Engineer: The binder covers a surface of strands, a short stretch of helix and nearby loops on small ribosomal subunit protein eS24 from Thermoproteota. It is an antibody Fv, with heavy (HC) and light (LC) chains each numbered sequentially.

Target: MNIVLLEQKLGKVGYTSNIAEGVTATVVDEKLNKLLGRLEVIILIDHMTTGTPSRATIRDFVARLYDIDPQLVIVKEILSEFGRGRSKAHIHIYESFERLRLLEPKYILRRHGIQV

Starting binder: VH: DVQLQESGPSLVKPSQTLSLTCSVTGDSITNGLWSWIRKFPGNRLEYMGYVQFRRSAAYNPSLKSRISITRDTSKNQYYLDLNSVTTEDTATYYCANRQGSYWGQGTLVTVSA VL: DIVLTQSPATLSVTPGNSVSLSCRASQSVGYGLHWYQQKSHESPRLLIKAASTLASGIPSRFSGSGSGTDFTLSINSVETEDFGMYFCQQLYNSLSTFGGGTKLEIK

Here is the predicted structure of the unmutated complex.
């Protein structure tokens, strides 16, 4: 399985796009963790007219934005701000699936449909 | 520490091509997105476009027929070519990463007969 | 094109006072808005990224707020080194535009 060169995927902070009807996502932070072989991304989601978007919707958006296999994208958590129609998503993008399986806890792997 | 430096002519005649180089040190231009921005007399900033490694460049529609942004990864440089310039292209030209965290010092290019 | 309208065009302030600068977008840009400072003969300096996140090395007297179409840059207790131009930039989708700027000058 090929290793993704995560350094080449950087530079998306500030990028904003509609990811579903009534839902806008903005990349607000990127942290490359070379030791762990992962890119840690924070996304701020505006969904004033709809509910919190699904993990799958966010995962697909991140995979398309970064041009990476969705299997390498983990939606670590989605924190909704009660009463504001705003959520913060914490994302991990791995250089390889092997690294992803090694570092993510079993409950996160199950949440993403990955056999433990 | 990332540093960007613009270089090229300070004077260009109308109808010629304006060509600038951005030299990048402290990071590889294969990492992230790299932009050209210009500032006109009167303090108006215009985003010209960007290039990403292994992707087509993206250009401001108002410049689309005249602009080319290219790169040379072996030299760690990227380039601006602006064709058919007029005096209205007189500006200070900056290179910067797309996130806006690193900027070159800027180079004034005057277009005059 | 997304037009960013900054107001006021010029803002005169006595050092020690606080100010707010406005940036309005012609359509929603979510949180995709940066703020820059540019002093005479210098390059732009990133102050606020993504509407409200303070950029590295920027003093805490700077703060940003807003989303969608209305954004504010606030400077608490303006210092003499804060005078200069301030620009907003939107990063919605693939291309970007800048506001016309606000000049912050000593009163």
């Amino acid at each position: 399985m090929n290793i993704v060169l995560l350094e080449q995927k950087l530079g998306k902070v500030g990028y904003t796009s509609n990811i579903a009807e009534g839902v806008t996502a903005t990349v607000v932070d990127e942290k490359l963790n070379k030791l762990l072989g992962r890119l840690e991304v924070i996304i701020l989601i505006d969904h004033m007219t709809t509910g919190t978007p699904s993990r799958a919707t966010i995962r697909d958006f991140v995979a398309r934005l970064y041009d990476i296999d969705p299997q390498l994208v983990i939606v670590k958590e989605i924190l909704s701000e009660f009463g504001r129609g705003r959520s913060k998503a914490h994302i991990h993008i791995y250089e390889s699936f092997e690294r992803l399986r090694l570092l993510e806890p079993k409950y996160i792997l199950r949440r993403h449909g990955i056999q433990v | 520490d990332v540093q960007l430096q613009e270089s090229g002519p300070s004077l260009v005649k109308p109808s010629q091509t304006l060509s600038l180089t951005c030299s990048v040190t402290g990071d590889s231009i294969t990492n992230g997105l790299w932009s050209w921005i210009r500032k006109f007399p009167g303090n108006r900033l215009e985003y010209m476009g960007y290039v990403q490694f292994r992707r087509s460049a993206a250009y401001n529609p108002s410049l689309k027929s005249r602009i080319s942004i290219t790169r040379d990864t072996s030299k760690n440089q990227y380039y601006l070519d602006l064709n058919s310039v007029t005096t209205e292209d007189t500006a200070t030209y900056y290179c910067a990463n797309r996130q806006g965290s690193y900027w070159g010092q800027g180079t004034l290019v005057t277009v005059s007969a | 094109d997304i037009v960013l309208t900054q107001s006021p065009a010029t803002l005169s302030v006595t050092p020690g006072n606080s100010v707010s600068l406005s940036c309005r977008a012609s359509q929603s840009v979510g949180y995709g808005l940066h703020w820059y400072q540019q002093k005479s003969h210098e390059s732009p300096r990133l102050l606020i990224k993504a509407a409200s996140t303070l950029a590295s090395g920027i003093p805490s007297r700077f703060s940003g707020s807003g989303s969608g179409t209305d954004f504010t840059l606030s400077i608490n207790s303006v210092e003499t080194e804060d005078f200069g131009m301030y620009f907003c930039q939107q990063l919605y989708n693939s291309l970007s535009t800048f506001g016309g700027g606000t000049k912050l000058e000593i009163k």

Analyst: Every structure and binding outcome here is computed, not measured. Each variant is compared with the parent sequence, meaning the best design so far.

Engineer: LC Tyr31 lies against target Thr26, Leu44, Asp46 and Arg86, with a backbone hydrogen bond to Thr26. Tell me whether p.Tyr31Leu binds better or worse.

Analyst: Far worse, by prediction. No reliable binding pose emerges. Leucine probably cannot replace the ring's coverage of this partly greasy, partly charged patch.

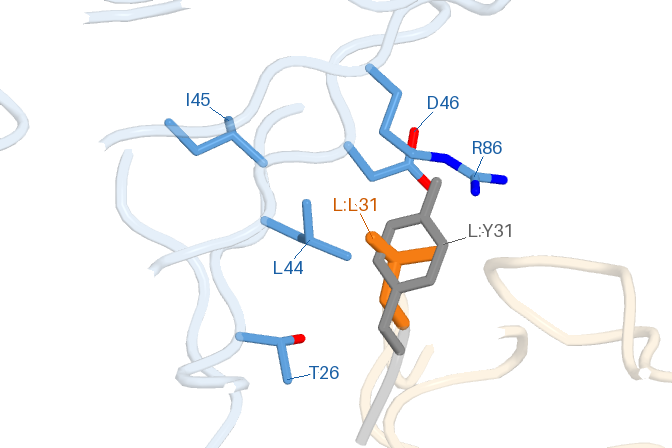
LC p.Tyr31Leu near target Thr26, Leu44, Asp46 and Arg86, with the old side chain gray, the new orange and the target blue. Dashes in these pictures mark polar contacts in a single prediction; the text follows the consensus of the predictions, so the two can differ.

Engineer: LC Leu91 rests on target Gly14 and hydrogen-bonds to Thr16, backbone to backbone. Would p.Leu91Ile hurt the grip?

Analyst: Yes, predicted binding falls sharply, with no dependable pose. Isoleucine branches closer to the backbone, which may disturb that pairing.

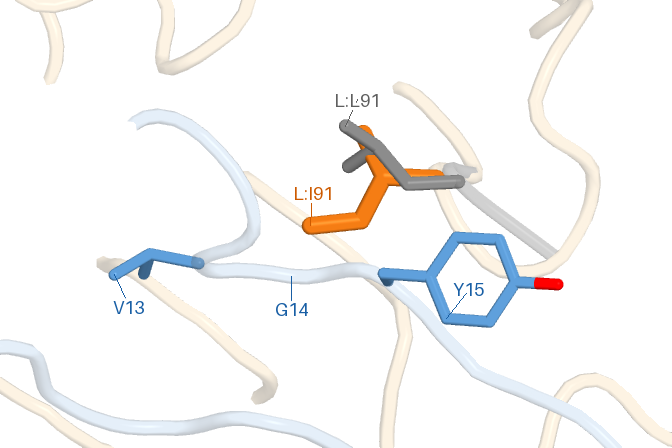
LC p.Leu91Ile overlaid on the parent's pose, near target Val13, Gly14 and Tyr15.

Engineer: HC Phe53 contacts target Gln8, while LC Ser94 has no consistent partner. Weaker or stronger with HC p.Phe53Arg plus LC p.Ser94Arg?

Analyst: Much weaker in the model, with uncertain placement. Lost aromatic packing or added positive charge could be responsible, but neither mutation is isolated.

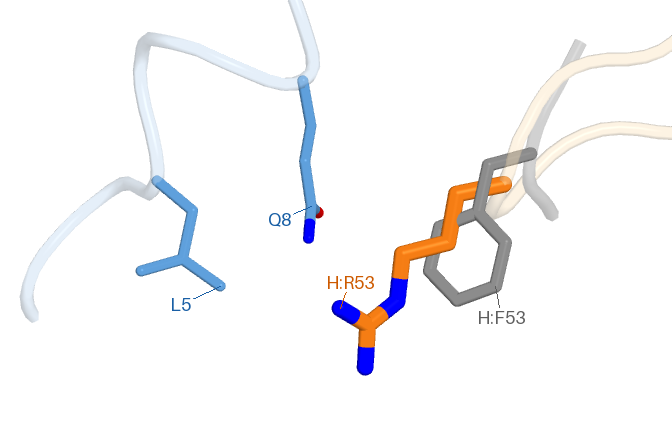
HC p.Phe53Arg near target Leu5 and Gln8.

Engineer: LC Gly32 hydrogen-bonds through its backbone to target Thr16. How does p.Gly32Arg compare?

Analyst: It is predicted to bind far worse and finds no convincing pose. Arginine likely needs more room than this close approach to the strand allows.

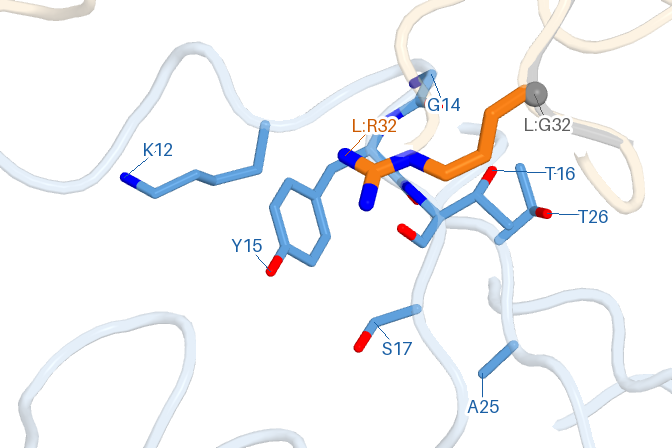
LC p.Gly32Arg overlaid on the parent's pose, near target Gly14, Thr16 and Thr26.

Engineer: On the other chain, HC Gly32 grazes target Glu7, Gln8, Leu10 and Gly11. Would p.Gly32Met weaken binding?

Analyst: Yes, severely, according to the prediction. The pose is unresolved. Methionine may suit this loop poorly, though glycine's faint contacts do not show why.

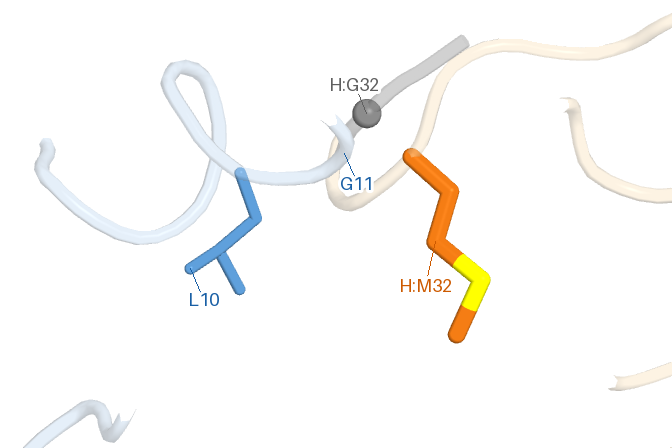
HC p.Gly32Met overlaid on the parent's pose, near target Leu10 and Gly11.

Engineer: Beside that glycine, HC Leu33 sits against target Gly11 and Lys12. Weaker or stronger with HC p.Gly32Leu and p.Leu33Tyr?

Analyst: Far weaker, as computed, without a trustworthy pose. Both add bulk beside the target loop, and either could be the cause.

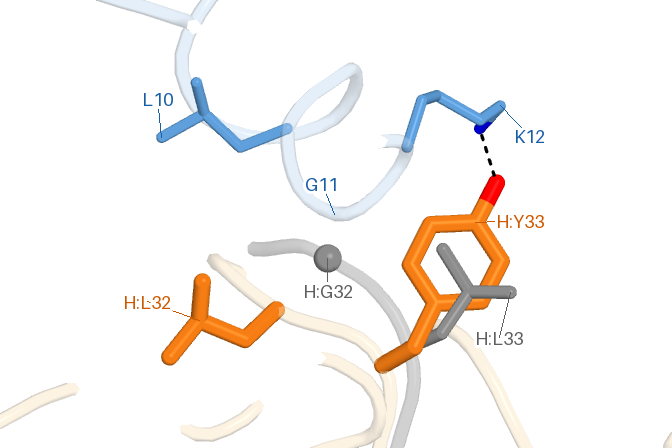
HC p.Gly32Leu and p.Leu33Tyr near target Leu10, Gly11 and Lys12.

Engineer: Tell me whether HC p.Gly32Ser alone, at the same lightly touching glycine, is better or worse.

Analyst: Predicted binding is much worse, and the placement is unsure. Serine is small, so bulk alone seems an inadequate explanation at this position.

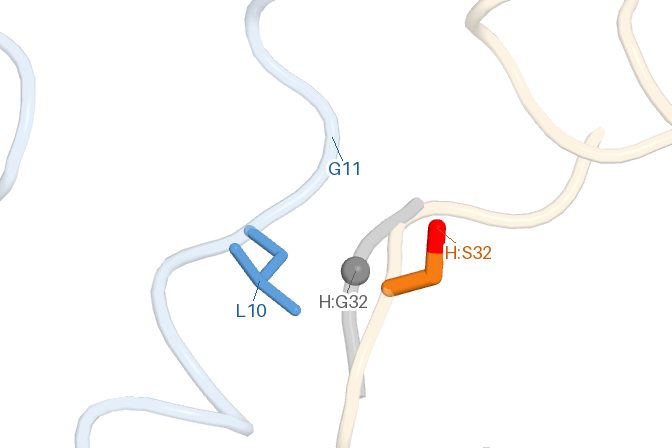
HC p.Gly32Ser overlaid on the parent's pose, near target Leu10 and Gly11.

Engineer: HC Asn31 leans on target Glu7. Would p.Asn31Gln loosen the hold?

Analyst: Yes, a large loss is expected, with no settled pose. The amide survives but reaches farther, suggesting that exact geometry matters beside the helix.

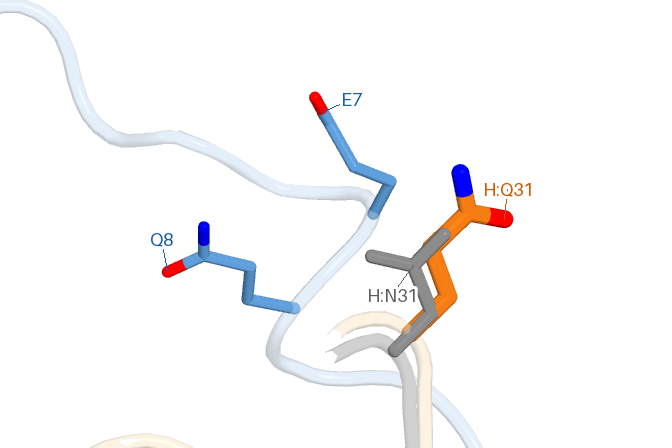
HC p.Asn31Gln near target Glu7 and Gln8.

Engineer: HC Arg55 packs against target Asp67 and forms a salt bridge with it. Weaker or stronger with p.Arg55His, plus p.Gly32Ser at the HC glycine skimming target Leu10 and Gly11?

Analyst: Much weaker by prediction, and the pose is doubtful. Serine alone already does that, so this says little about histidine.

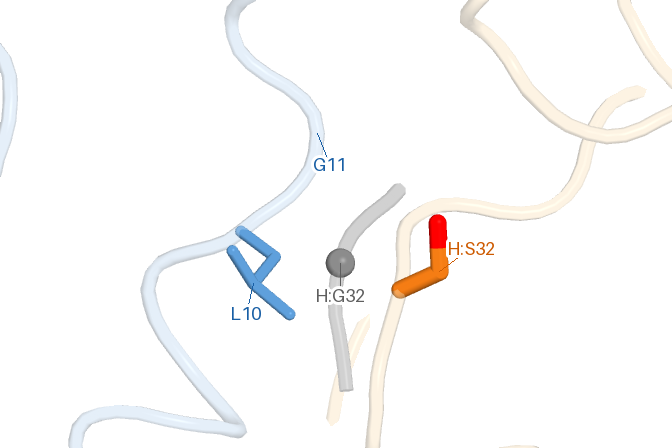
HC p.Gly32Ser near target Leu10 and Gly11.

Engineer: HC Gln99 contacts target Gly11 and Val13. Does p.Gln99Phe leave binding better or worse?

Analyst: Worse, in the model. The ring keeps those partners and adds target Lys12 and Tyr15, but LC Lys49 loses its salt bridge to target Asp29. The ring may shift how the binder sits, so broader contact need not mean a better fit.

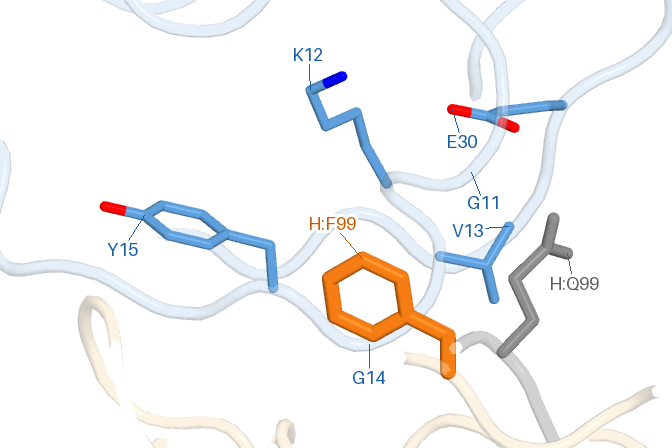
HC p.Gln99Phe near target Gly11, Lys12, Val13 and Tyr15.

Engineer: HC Leu33 meets target Gly11 and Lys12, and HC Phe53 meets target Gln8. Would p.Leu33Pro with p.Phe53Leu hurt?

Analyst: Yes, computed binding drops steeply, leaving no credible pose. Proline constrains the backbone and leucine removes an aromatic face, but their effects cannot be separated.

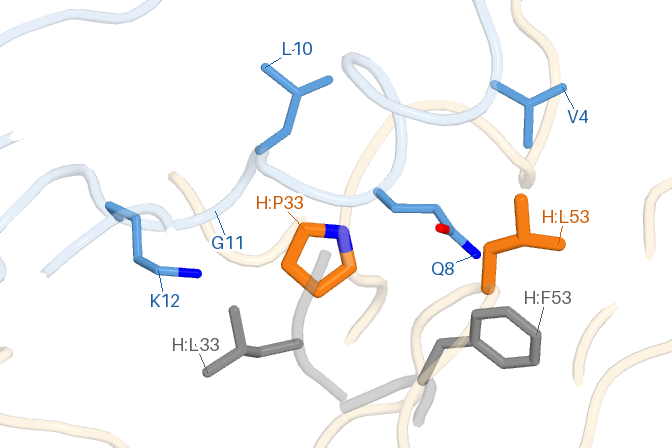
HC p.Leu33Pro and p.Phe53Leu near target Gln8, Gly11 and Lys12.

Engineer: HC Arg55 has its salt bridge to target Asp67. Weaker or stronger with p.Arg55Tyr?

Analyst: Stronger, by prediction, so this becomes the parent sequence. Tyrosine packs against target Asp67 and hydrogen-bonds to both it and Lys9. A neutral hydroxyl may suit these oppositely charged neighbours better than a positive arginine.

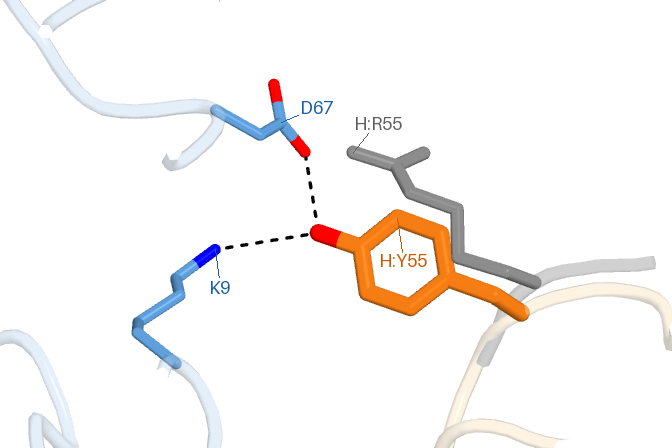
HC p.Arg55Tyr near target Lys9 and Asp67.

Engineer: LC Val29 only brushes target Thr16. Tell me whether p.Val29Leu improves or worsens binding.

Analyst: It improves predicted binding and is carried forward. Leucine just skims target Thr16, Thr24 and Thr26, but its surroundings change. LC His34 gains packing and a hydrogen bond to the backbone of target Gly14. LC Tyr31 trades its Thr26 contacts for target Ile45, and LC Gly32 loses its bond to target Thr16. The benefit probably comes indirectly, from reseating the loop.

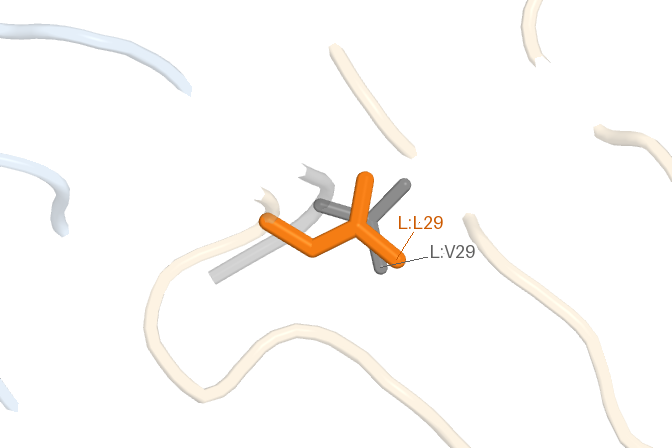
Close-up of LC p.Val29Leu, with no target residue near enough to be drawn.

Engineer: HC Gly32 still grazes target Glu7, Gln8, Leu10 and Gly11. LC Lys49, in the framework, bonds to the backbone of target Val28 and salt-bridges to Asp29. Would HC p.Gly32Asn with LC p.Lys49Tyr hurt?

Analyst: No, modelled binding improves, and both enter the parent sequence. LC Tyr49 packs against target Val13 and Val28, while HC Asn32 lightly touches target Leu10 and Gly11. HC Thr30 gains target Gln8, and LC Asn93 hydrogen-bonds to target Tyr15. LC Thr53 loses target Val28, and LC Tyr92 loses its bond to target Asn18. A ring covering valines is a plausible benefit, but neither mutation can be credited alone.

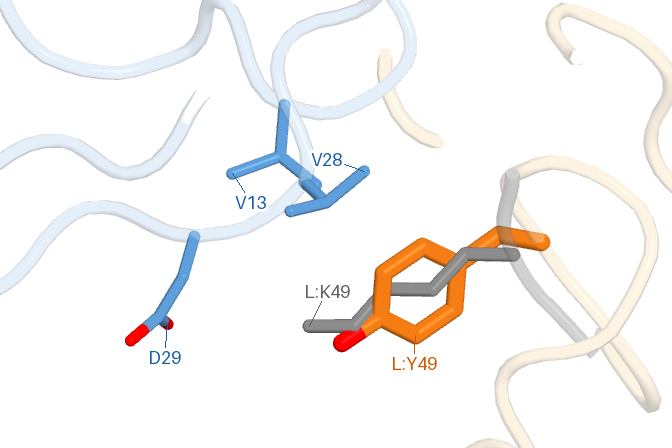
LC p.Lys49Tyr near target Val13, Val28 and Asp29.

Engineer: LC Gly30 has faint contact with target Thr24 and Asp46. Weaker or stronger with p.Gly30Asn?

Analyst: Far weaker, the prediction says, with no firm pose. The loop may need glycine's flexibility or small size here.

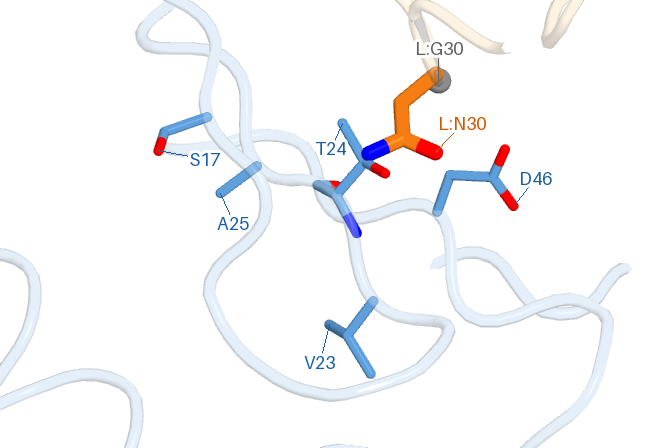
LC p.Gly30Asn overlaid on the parent's pose, near target Thr24 and Asp46.

Engineer: LC Tyr31 now covers target Leu44, Ile45, Asp46 and Arg86. Is p.Tyr31Trp better or worse?

Analyst: Much worse, as modelled, and it cannot be placed reliably. With leucine also faring badly, the patch seems to favor tyrosine's particular shape, perhaps along with its hydroxyl.

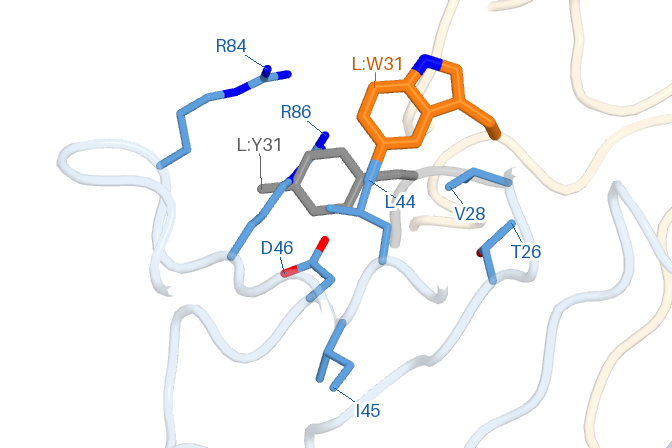
LC p.Tyr31Trp near target Leu44, Ile45, Asp46 and Arg86.

Engineer: HC Asn32 skims target Leu10 and Gly11, and LC Tyr49 covers target Val13 and Val28. Would HC p.Asn32Gln with LC p.Tyr49Lys weaken the grip?

Analyst: Yes, greatly, by prediction, and no clear pose remains. Losing the ring may matter, but so may the longer amide. This is not a simple reversal, so the credit for the earlier gain stays unassigned.

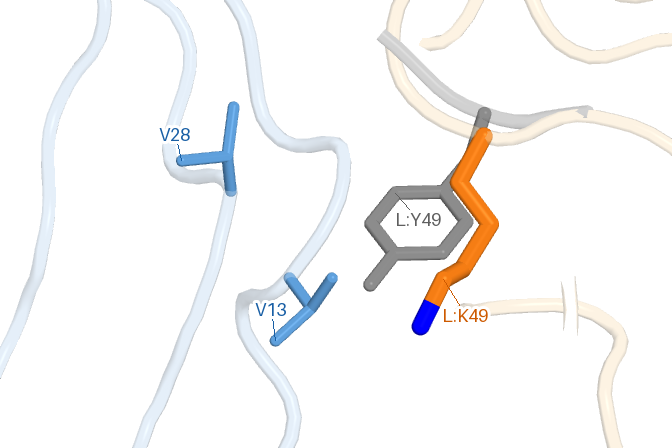
LC p.Tyr49Lys overlaid on the parent's pose, near target Val13 and Val28.

Engineer: HC Asn31 still rests on target Glu7. Weaker or stronger with p.Asn31Pro?

Analyst: Far weaker, as computed. Yet proline contacts target Glu7 and Gln8, and LC Tyr92 gains a hydrogen bond to the backbone of target Asn18. These contacts do not explain the loss, though the glutamine result also suggests a specific preference for asparagine.

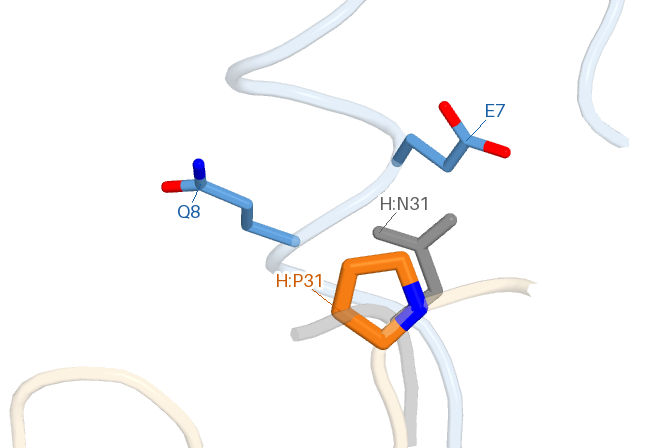
HC p.Asn31Pro near target Glu7 and Gln8.

Engineer: Which design is best overall?

Analyst: The one carrying HC p.Gly32Asn and p.Arg55Tyr with LC p.Val29Leu and p.Lys49Tyr. Its predicted binding is far better than the starting design's, and its interface is modelled with confidence.

Final binder: VH: DVQLQESGPSLVKPSQTLSLTCSVTGDSITNNLWSWIRKFPGNRLEYMGYVQFRYSAAYNPSLKSRISITRDTSKNQYYLDLNSVTTEDTATYYCANRQGSYWGQGTLVTVSA VL: DIVLTQSPATLSVTPGNSVSLSCRASQSLGYGLHWYQQKSHESPRLLIYAASTLASGIPSRFSGSGSGTDFTLSINSVETEDFGMYFCQQLYNSLSTFGGGTKLEIK

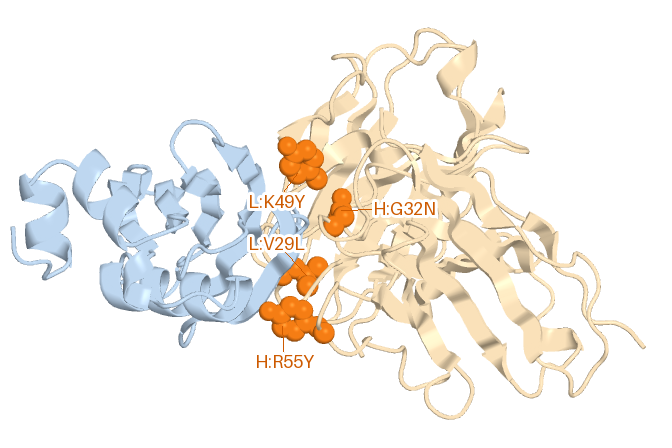
The final complex, with the target pale blue, the binder pale orange and side chains that differ from the start as orange spheres.

Engineer: What does this target want from a binder?

Analyst: The predictions favor a close fit along the target strand from Gly14 to Ser17. LC Leu91 and Asn93 pair with the backbone of target Thr16, supported by LC His34 and Tyr92. They also favor tyrosine at LC position 31 over the target's Leu44 patch and at HC position 55 against target Asp67. LC Tyr49 covers target Val13 and Val28, although its benefit is only seen together with HC Asn32.

Around that core, the models prefer leucine at LC position 29, glycine at LC positions 30 and 32, asparagine at HC position 31 and glutamine at HC position 99. HC Leu33 and Phe53 cover target Gly11 and Gln8 and are sensible to keep, though neither is changed alone.

The predictions argue against enlarging those LC glycines, putting methionine or serine at HC position 32, or trusting lookalike swaps such as isoleucine for leucine. Neither a salt bridge nor extra contact guarantees better predicted binding on this surface.